# Fitting a minibinder to the ribonuclease P protein

How does a small helical protein hold on to a surface that mixes exposed hydrophobic side chains with charged ones, most of them positive? It has to cover the nonpolar groups without stranding charges away from water. This is the problem posed by the protein component of ribonuclease P from Gammaproteobacteria.

Target sequence: MREPCRFRRTQRLLRATDFQFVFDQPCRSSDAHFTVLARANQLEWGRLGLVIARKHVRLAVARNRLKRLARESFRLNQQRLVGLDCLVLAKKGATETPNAQLLQSLARHWQYVARRCHSKKSSPPS

Starting binder sequence: DEEDEDEDEEEGLSSEERDRRADFYQAMYEAYRLFHAIARVIRGRDRRLMRRAVRVFRRKYGRGPFIYLYRRLMRIYRRALRAQ

All structures and outcomes here are predictions from a model, and none has been checked by experiment.

The 84-residue binder begins with an acidic tail, lays helix 1 across the site and adds contacts from helix 3. Each step mutates the working design, meaning the best one so far, and is compared with it.

## The rim around the target's F23 and D24

What does H36->N in helix 1 do? Predicted affinity rises, and the mutation is carried forward. Both histidine and the smaller asparagine only graze the target's F23 and D24. The binder shifts, and its Y32 loses a hydrogen bond to target Q20 while its Y68 stops packing against that residue. These contacts do not explain the gain.

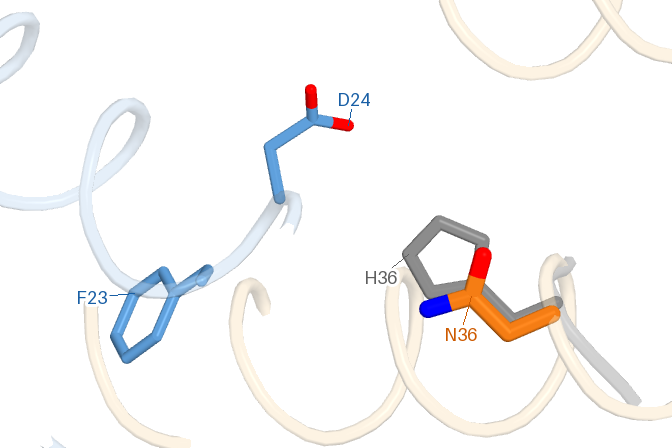
H36->N beside target F23 and D24, with the old side chain in gray, the new one in orange and target residues in blue. Here and below, any dashes link polar atoms that lie close in one sampled model; the text counts only contacts that most of the models share.

How does the binder fare with R33->Y/V56->A? The pair is expected to enhance affinity and joins the working design. In helix 1, R33 holds a positive charge near the target's R28, whereas the neutral tyrosine rests against it. The pose moves, and binder N36 gains a hydrogen bond to the backbone of target D24. Position 56 in helix 2 has no lasting contact either way, but neither mutation can be credited alone.

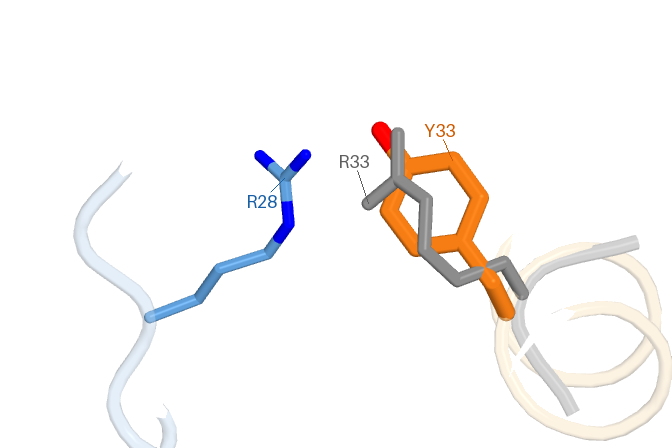
R33->Y next to target R28.

What follows from R72->Y in helix 3? Predicted affinity falls sharply, so arginine stays. Binder R72 forms a salt bridge with target D24, while tyrosine finds no stable partner. Losing the positive charge beside this carboxylate is the likely cost, and new packing of binder E9 against target L14 does not make up for it.

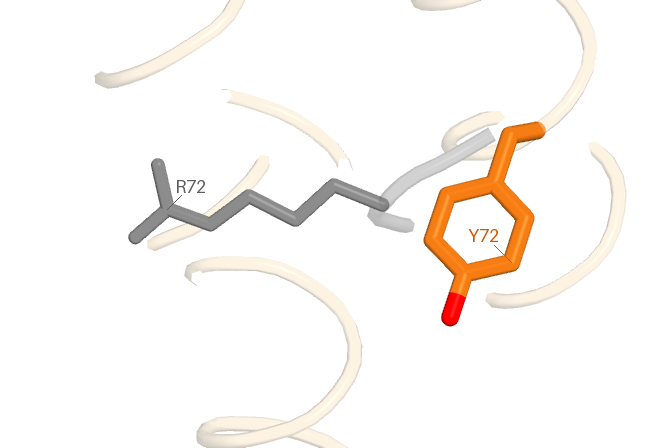
R72->Y, with the old binder laid onto the new pose.

## The central face and its charged flanks

What happens with E5->I/D23->N/Y25->N? Predicted binding is greatly reduced, and the set is dropped. In the working design, helix 1 residue D23 lies against target R54, pairs with its charge and hydrogen-bonds to its backbone. Nearby, binder Y25 covers the target's A16, F19 and V51 and hydrogen-bonds to the A16 backbone, while tail residue E5 merely brushes target N64. The mutant cannot be placed reliably, so its contacts are unknown. The helix mutations are the likelier causes, since they remove a paired charge and a large ring.

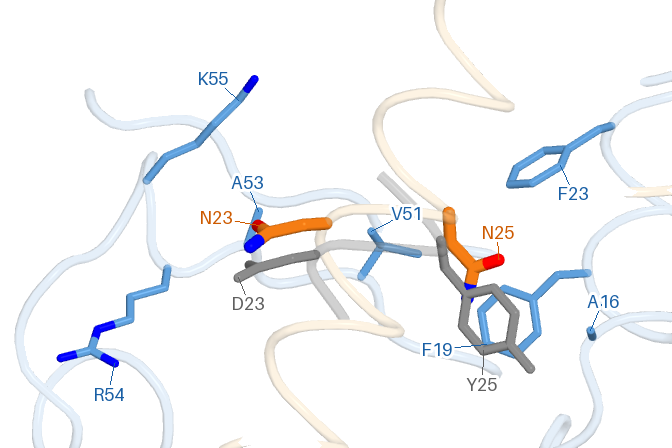
Y25->N and D23->N with target A16, F19, F23, V51, A53, R54 and K55.

Where does E16->N/D19->N/R72->G lead? It is expected to reduce affinity substantially and is not kept. In helix 1, N16 loses the salt bridge that E16 makes with target R54. Binder N19 still leans on R54 but offers target R63 a hydrogen bond in place of a salt bridge. Glycine at 72 gives up the bridge to target D24, and binder Y32 no longer packs against target Q20. Lost charge pairing probably accounts for the drop, though each mutation's share is unknown.

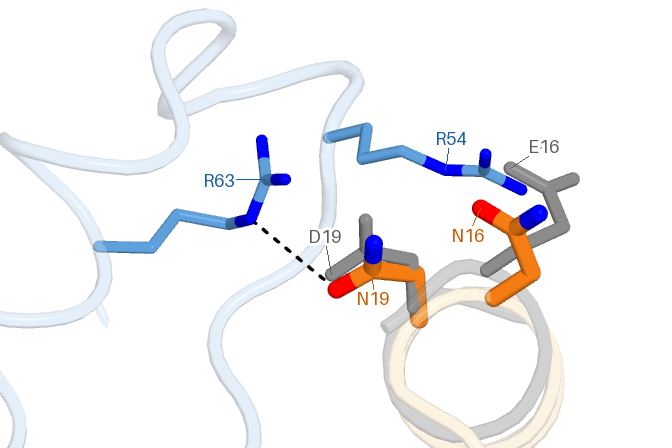
D19->N and E16->N near target R54 and R63.

Does D8->E in the tail make a difference? Predicted binding is unchanged, and D8 remains. The longer side chain keeps its charge and trades a glancing contact with target K67 for one with target N64.

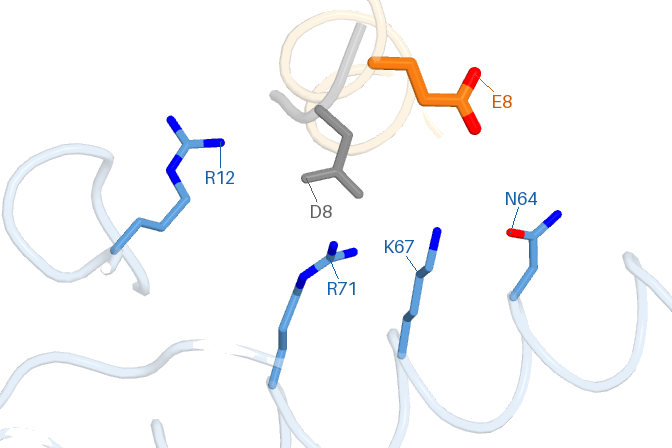
D8->E with target R12, N64, K67 and R71.

What is the effect of R72->K? Predicted affinity holds about level, and the working design keeps arginine. The pose shifts, and lysine only just reaches target D24, without the salt bridge. Set beside the tyrosine result, this suggests that a positive charge in the vicinity matters more than the exact pairing geometry.

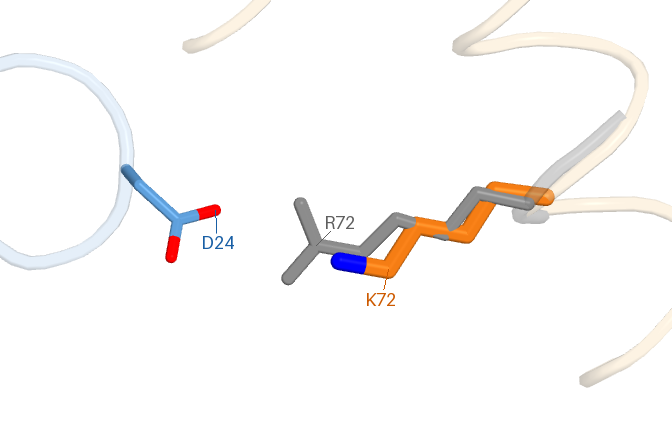
R72->K beside target D24.

How does D1->N, at the tip of the tail, turn out? Predicted binding is much the same, so it is not adopted. Neither residue engages the target steadily. A hydrogen bond from binder R21 to the backbone of target L14 disappears at no evident cost.

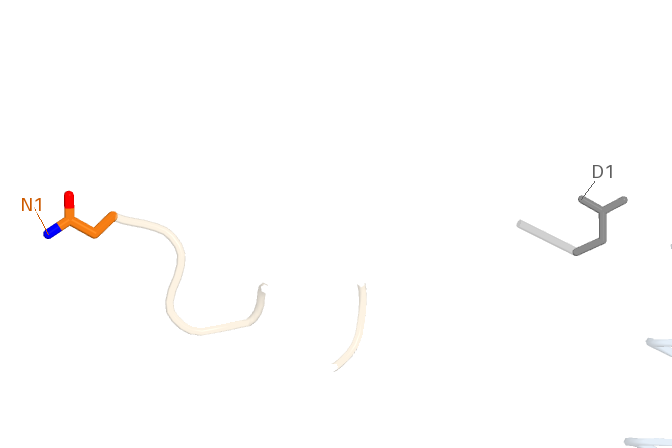
D1->N, with the old binder superimposed on the new pose.

What comes of D23->H in helix 1? Predicted affinity falls steeply, and aspartate is retained. With histidine there is no trustworthy pose to inspect. Because this mutation stands alone, it shows that position 23 matters in the model. A bulkier, mostly neutral ring presumably cannot reproduce the salt bridge and backbone hydrogen bond that aspartate makes with target R54.

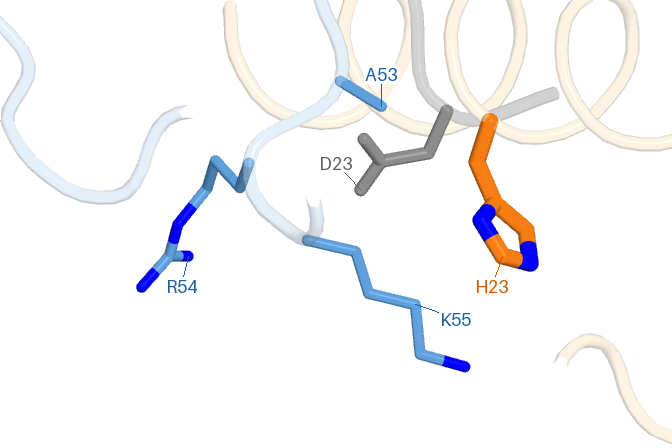
D23->H with target A53, R54 and K55.

## The hydrophobic patch and the neighboring rim

How does the design respond to Y25->L/Y68->Q? Predicted binding is strongly reduced, and both tyrosines stay. Leucine still touches the target's F19 and V51 but loses the packing and backbone hydrogen bond at target A16. In helix 3, Y68 hydrogen-bonds to target Q20, whereas the shorter glutamine makes no steady contact. Binder R72 also loses its bridge to target D24, and binder K60 comes near the like charge of target K55. This step alone cannot apportion the loss.

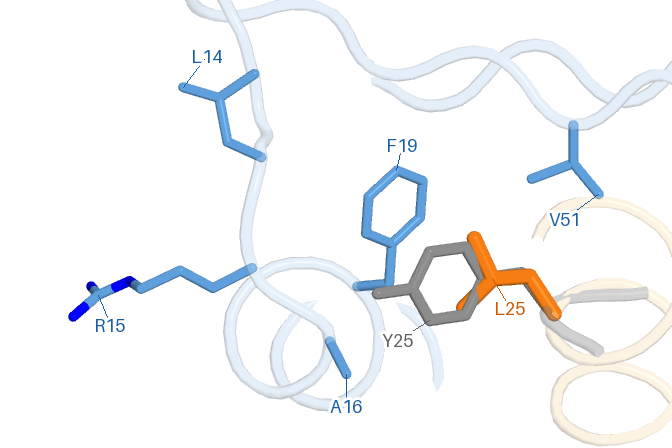
Y25->L among target L14, R15, A16, F19 and V51.

What does E11->A/Y33->R/A39->R bring? Predicted binding is improved, and all three mutations enter the working design. In helix 1, where A39 has no partner, the long arginine reaches target D24 with both a salt bridge and a backbone hydrogen bond. The pose adjusts, and binder N36 now hydrogen-bonds to the backbone of target F23. In the tail, A11 gives up faint contacts with target R12 and L14, and the restored binder R33 again sits near the positive target R28. R39 is the most plausible source of the gain, although it is not tested alone.

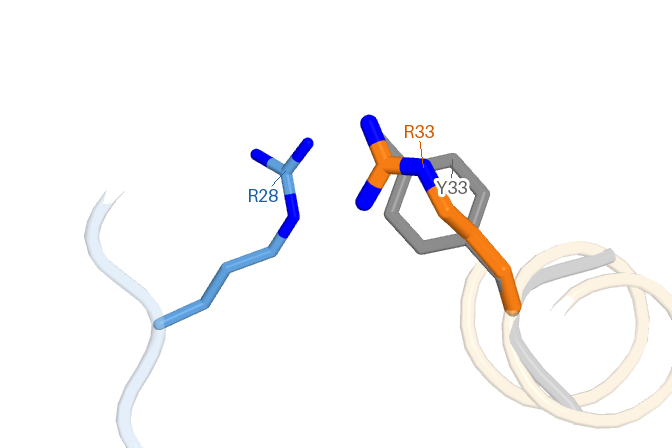
Y33->R next to target R28.

## The tail and the outlying charges

What happens when E7->R reverses a charge in the tail? Predicted affinity hardly moves, and E7 stays. A fleeting contact with target R71 gives way to one with target R9, so this position seems too loosely engaged for its charge to count.

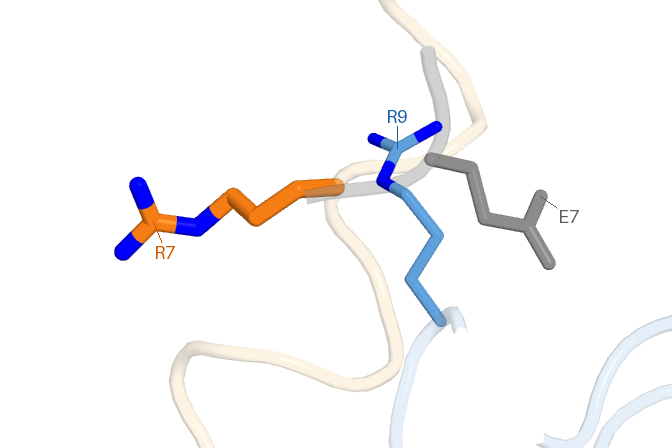
E7->R near target R9, with the old binder laid onto the new pose.

How does R72->T in helix 3 fare? It is expected to reduce affinity and is set aside. The short, neutral threonine loses the salt bridge to target D24 and gains nothing in exchange. A positive charge at 72 thus appears useful even with binder R39 engaging the same aspartate.

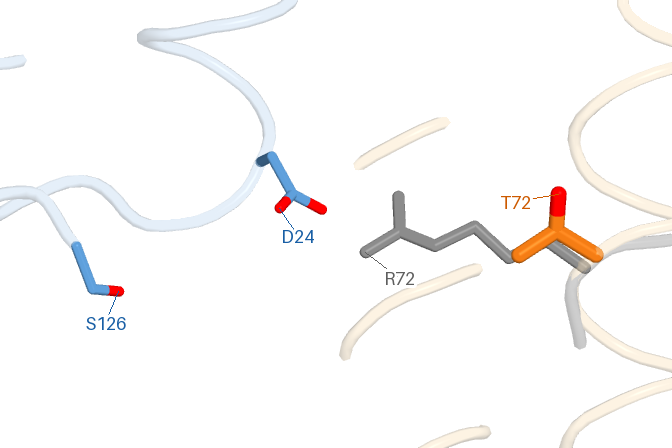
R72->T with target D24 and S126.

What does D8->E do in the present working design? Predicted binding is again unchanged, and the mutation is left out. Aspartate has no steady partner here, and glutamate only skims target R12.

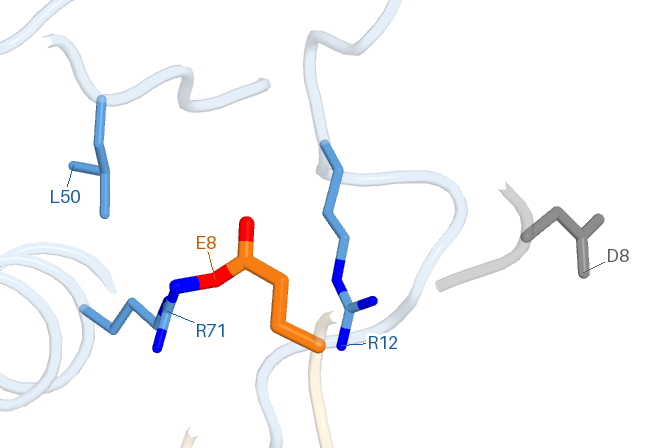
D8->E with target R12, L50 and R71, the old binder overlaid on the new pose.

And E2->D, near the start of the tail? Predicted affinity stays about where it is, so E2 remains. Aspartate forms a salt bridge with target R6, where glutamate has no lasting contact. An exposed ion pair on a flexible tail may gain little over contact with water.

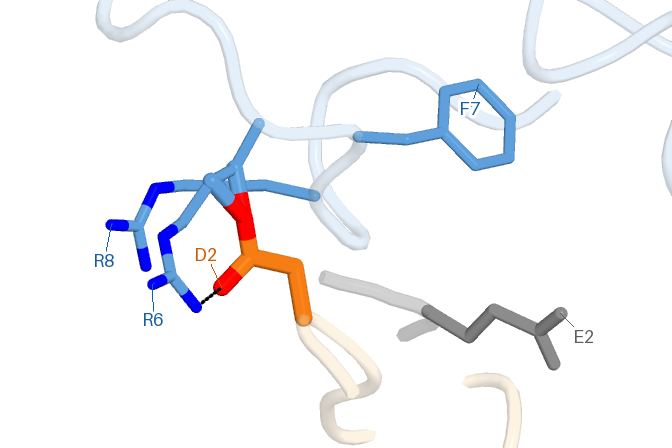
E2->D with target R6, F7 and R8, the old binder overlaid on the new pose.

## Along the face of helix 1

What results from R20->E/L73->I? Predicted binding is essentially unchanged, and neither is kept. A negative charge at binder position 20 might seem to suit target R54, but both side chains make only marginal contact with it. Position 73 in helix 3 has no steady contact in either form.

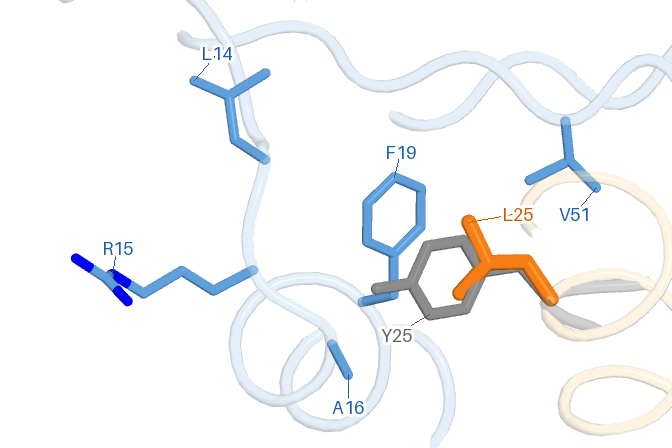
R20->E beside target R54.

What does Y25->L do by itself? Predicted affinity is about the same, and tyrosine stays. Leucine preserves the nonpolar contacts with target F19 and V51, so those with target A16 appear dispensable. This points toward Y68->Q as the trouble in the earlier pair, with the caveat that the working design has changed since then.

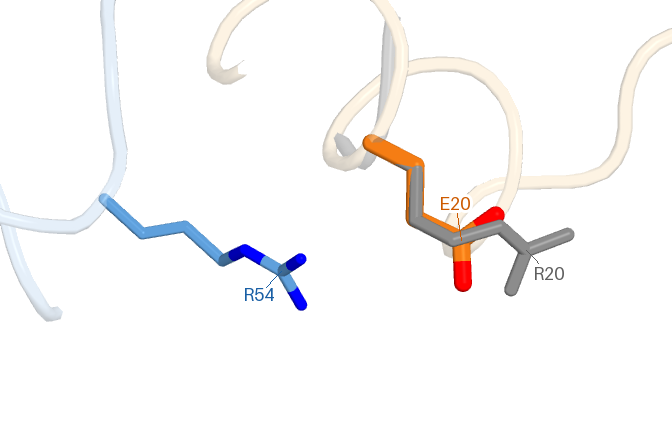
Y25->L with target L14, R15, A16, F19 and V51.

How does E10->L/Y25->L/R33->A compare? Predicted binding shows no real change, and the working design stands. Tail position 10 loses light contacts with target L14 and R71, and binder L25 again covers target F19 and V51. Alanine at 33 removes the like charge near target R28 with no net benefit, which suggests that this repulsion is mild, unless the other mutations mask a gain.

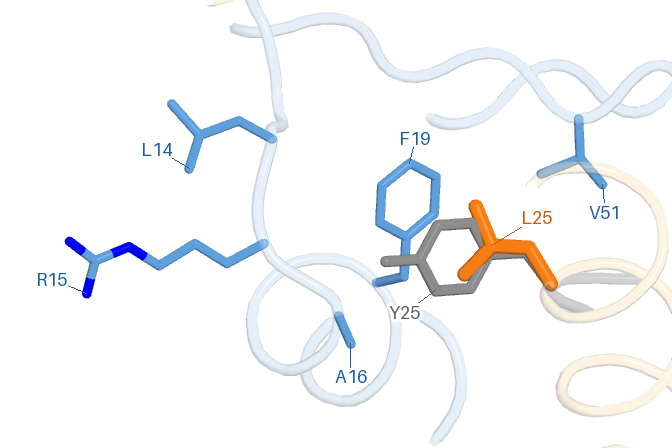
Y25->L from the triple mutation, with target L14, R15, A16, F19 and V51.

## The whole interface

The best design comes from the E11->A/Y33->R/A39->R step. It differs from the start by E11->A/H36->N/A39->R/V56->A, and its predicted binding is greatly improved, with a confidently modelled interface.

Final binder sequence: DEEDEDEDEEAGLSSEERDRRADFYQAMYEAYRLFNAIRRVIRGRDRRLMRRAVRAFRRKYGRGPFIYLYRRLMRIYRRALRAQ

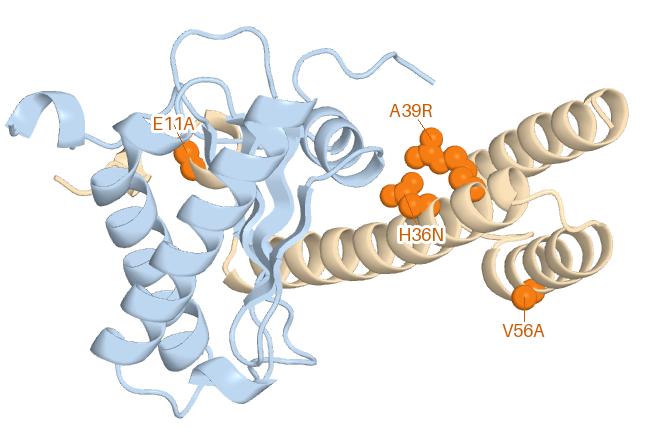
The final complex, with the target in pale blue, the binder in pale orange and side chains that differ from the start as orange spheres.

The predictions favor a helix with a hydrophobic middle and oppositely charged ends. At one end, the binder's acidic E16, D19 and D23 meet the target's R54 and R63, with the clearest evidence for D23. In the middle, binder position 25 suits a sizeable hydrophobic side chain, tyrosine or leucine, against target F19 and V51. Binder M28, Y29 and Y32 cover target F23, though no step tests them.

At the other end, the predictions favor asparagine over histidine at binder position 36 and positive charge around target D24, supplied by R39 and by arginine or lysine at 72. Binder Y68, hydrogen-bonded to target Q20, also appears worth keeping. They disfavor a neutral residue at 72, histidine at 23, and combinations that strip the acids from helix 1, while single changes in the loose tail make little predicted difference.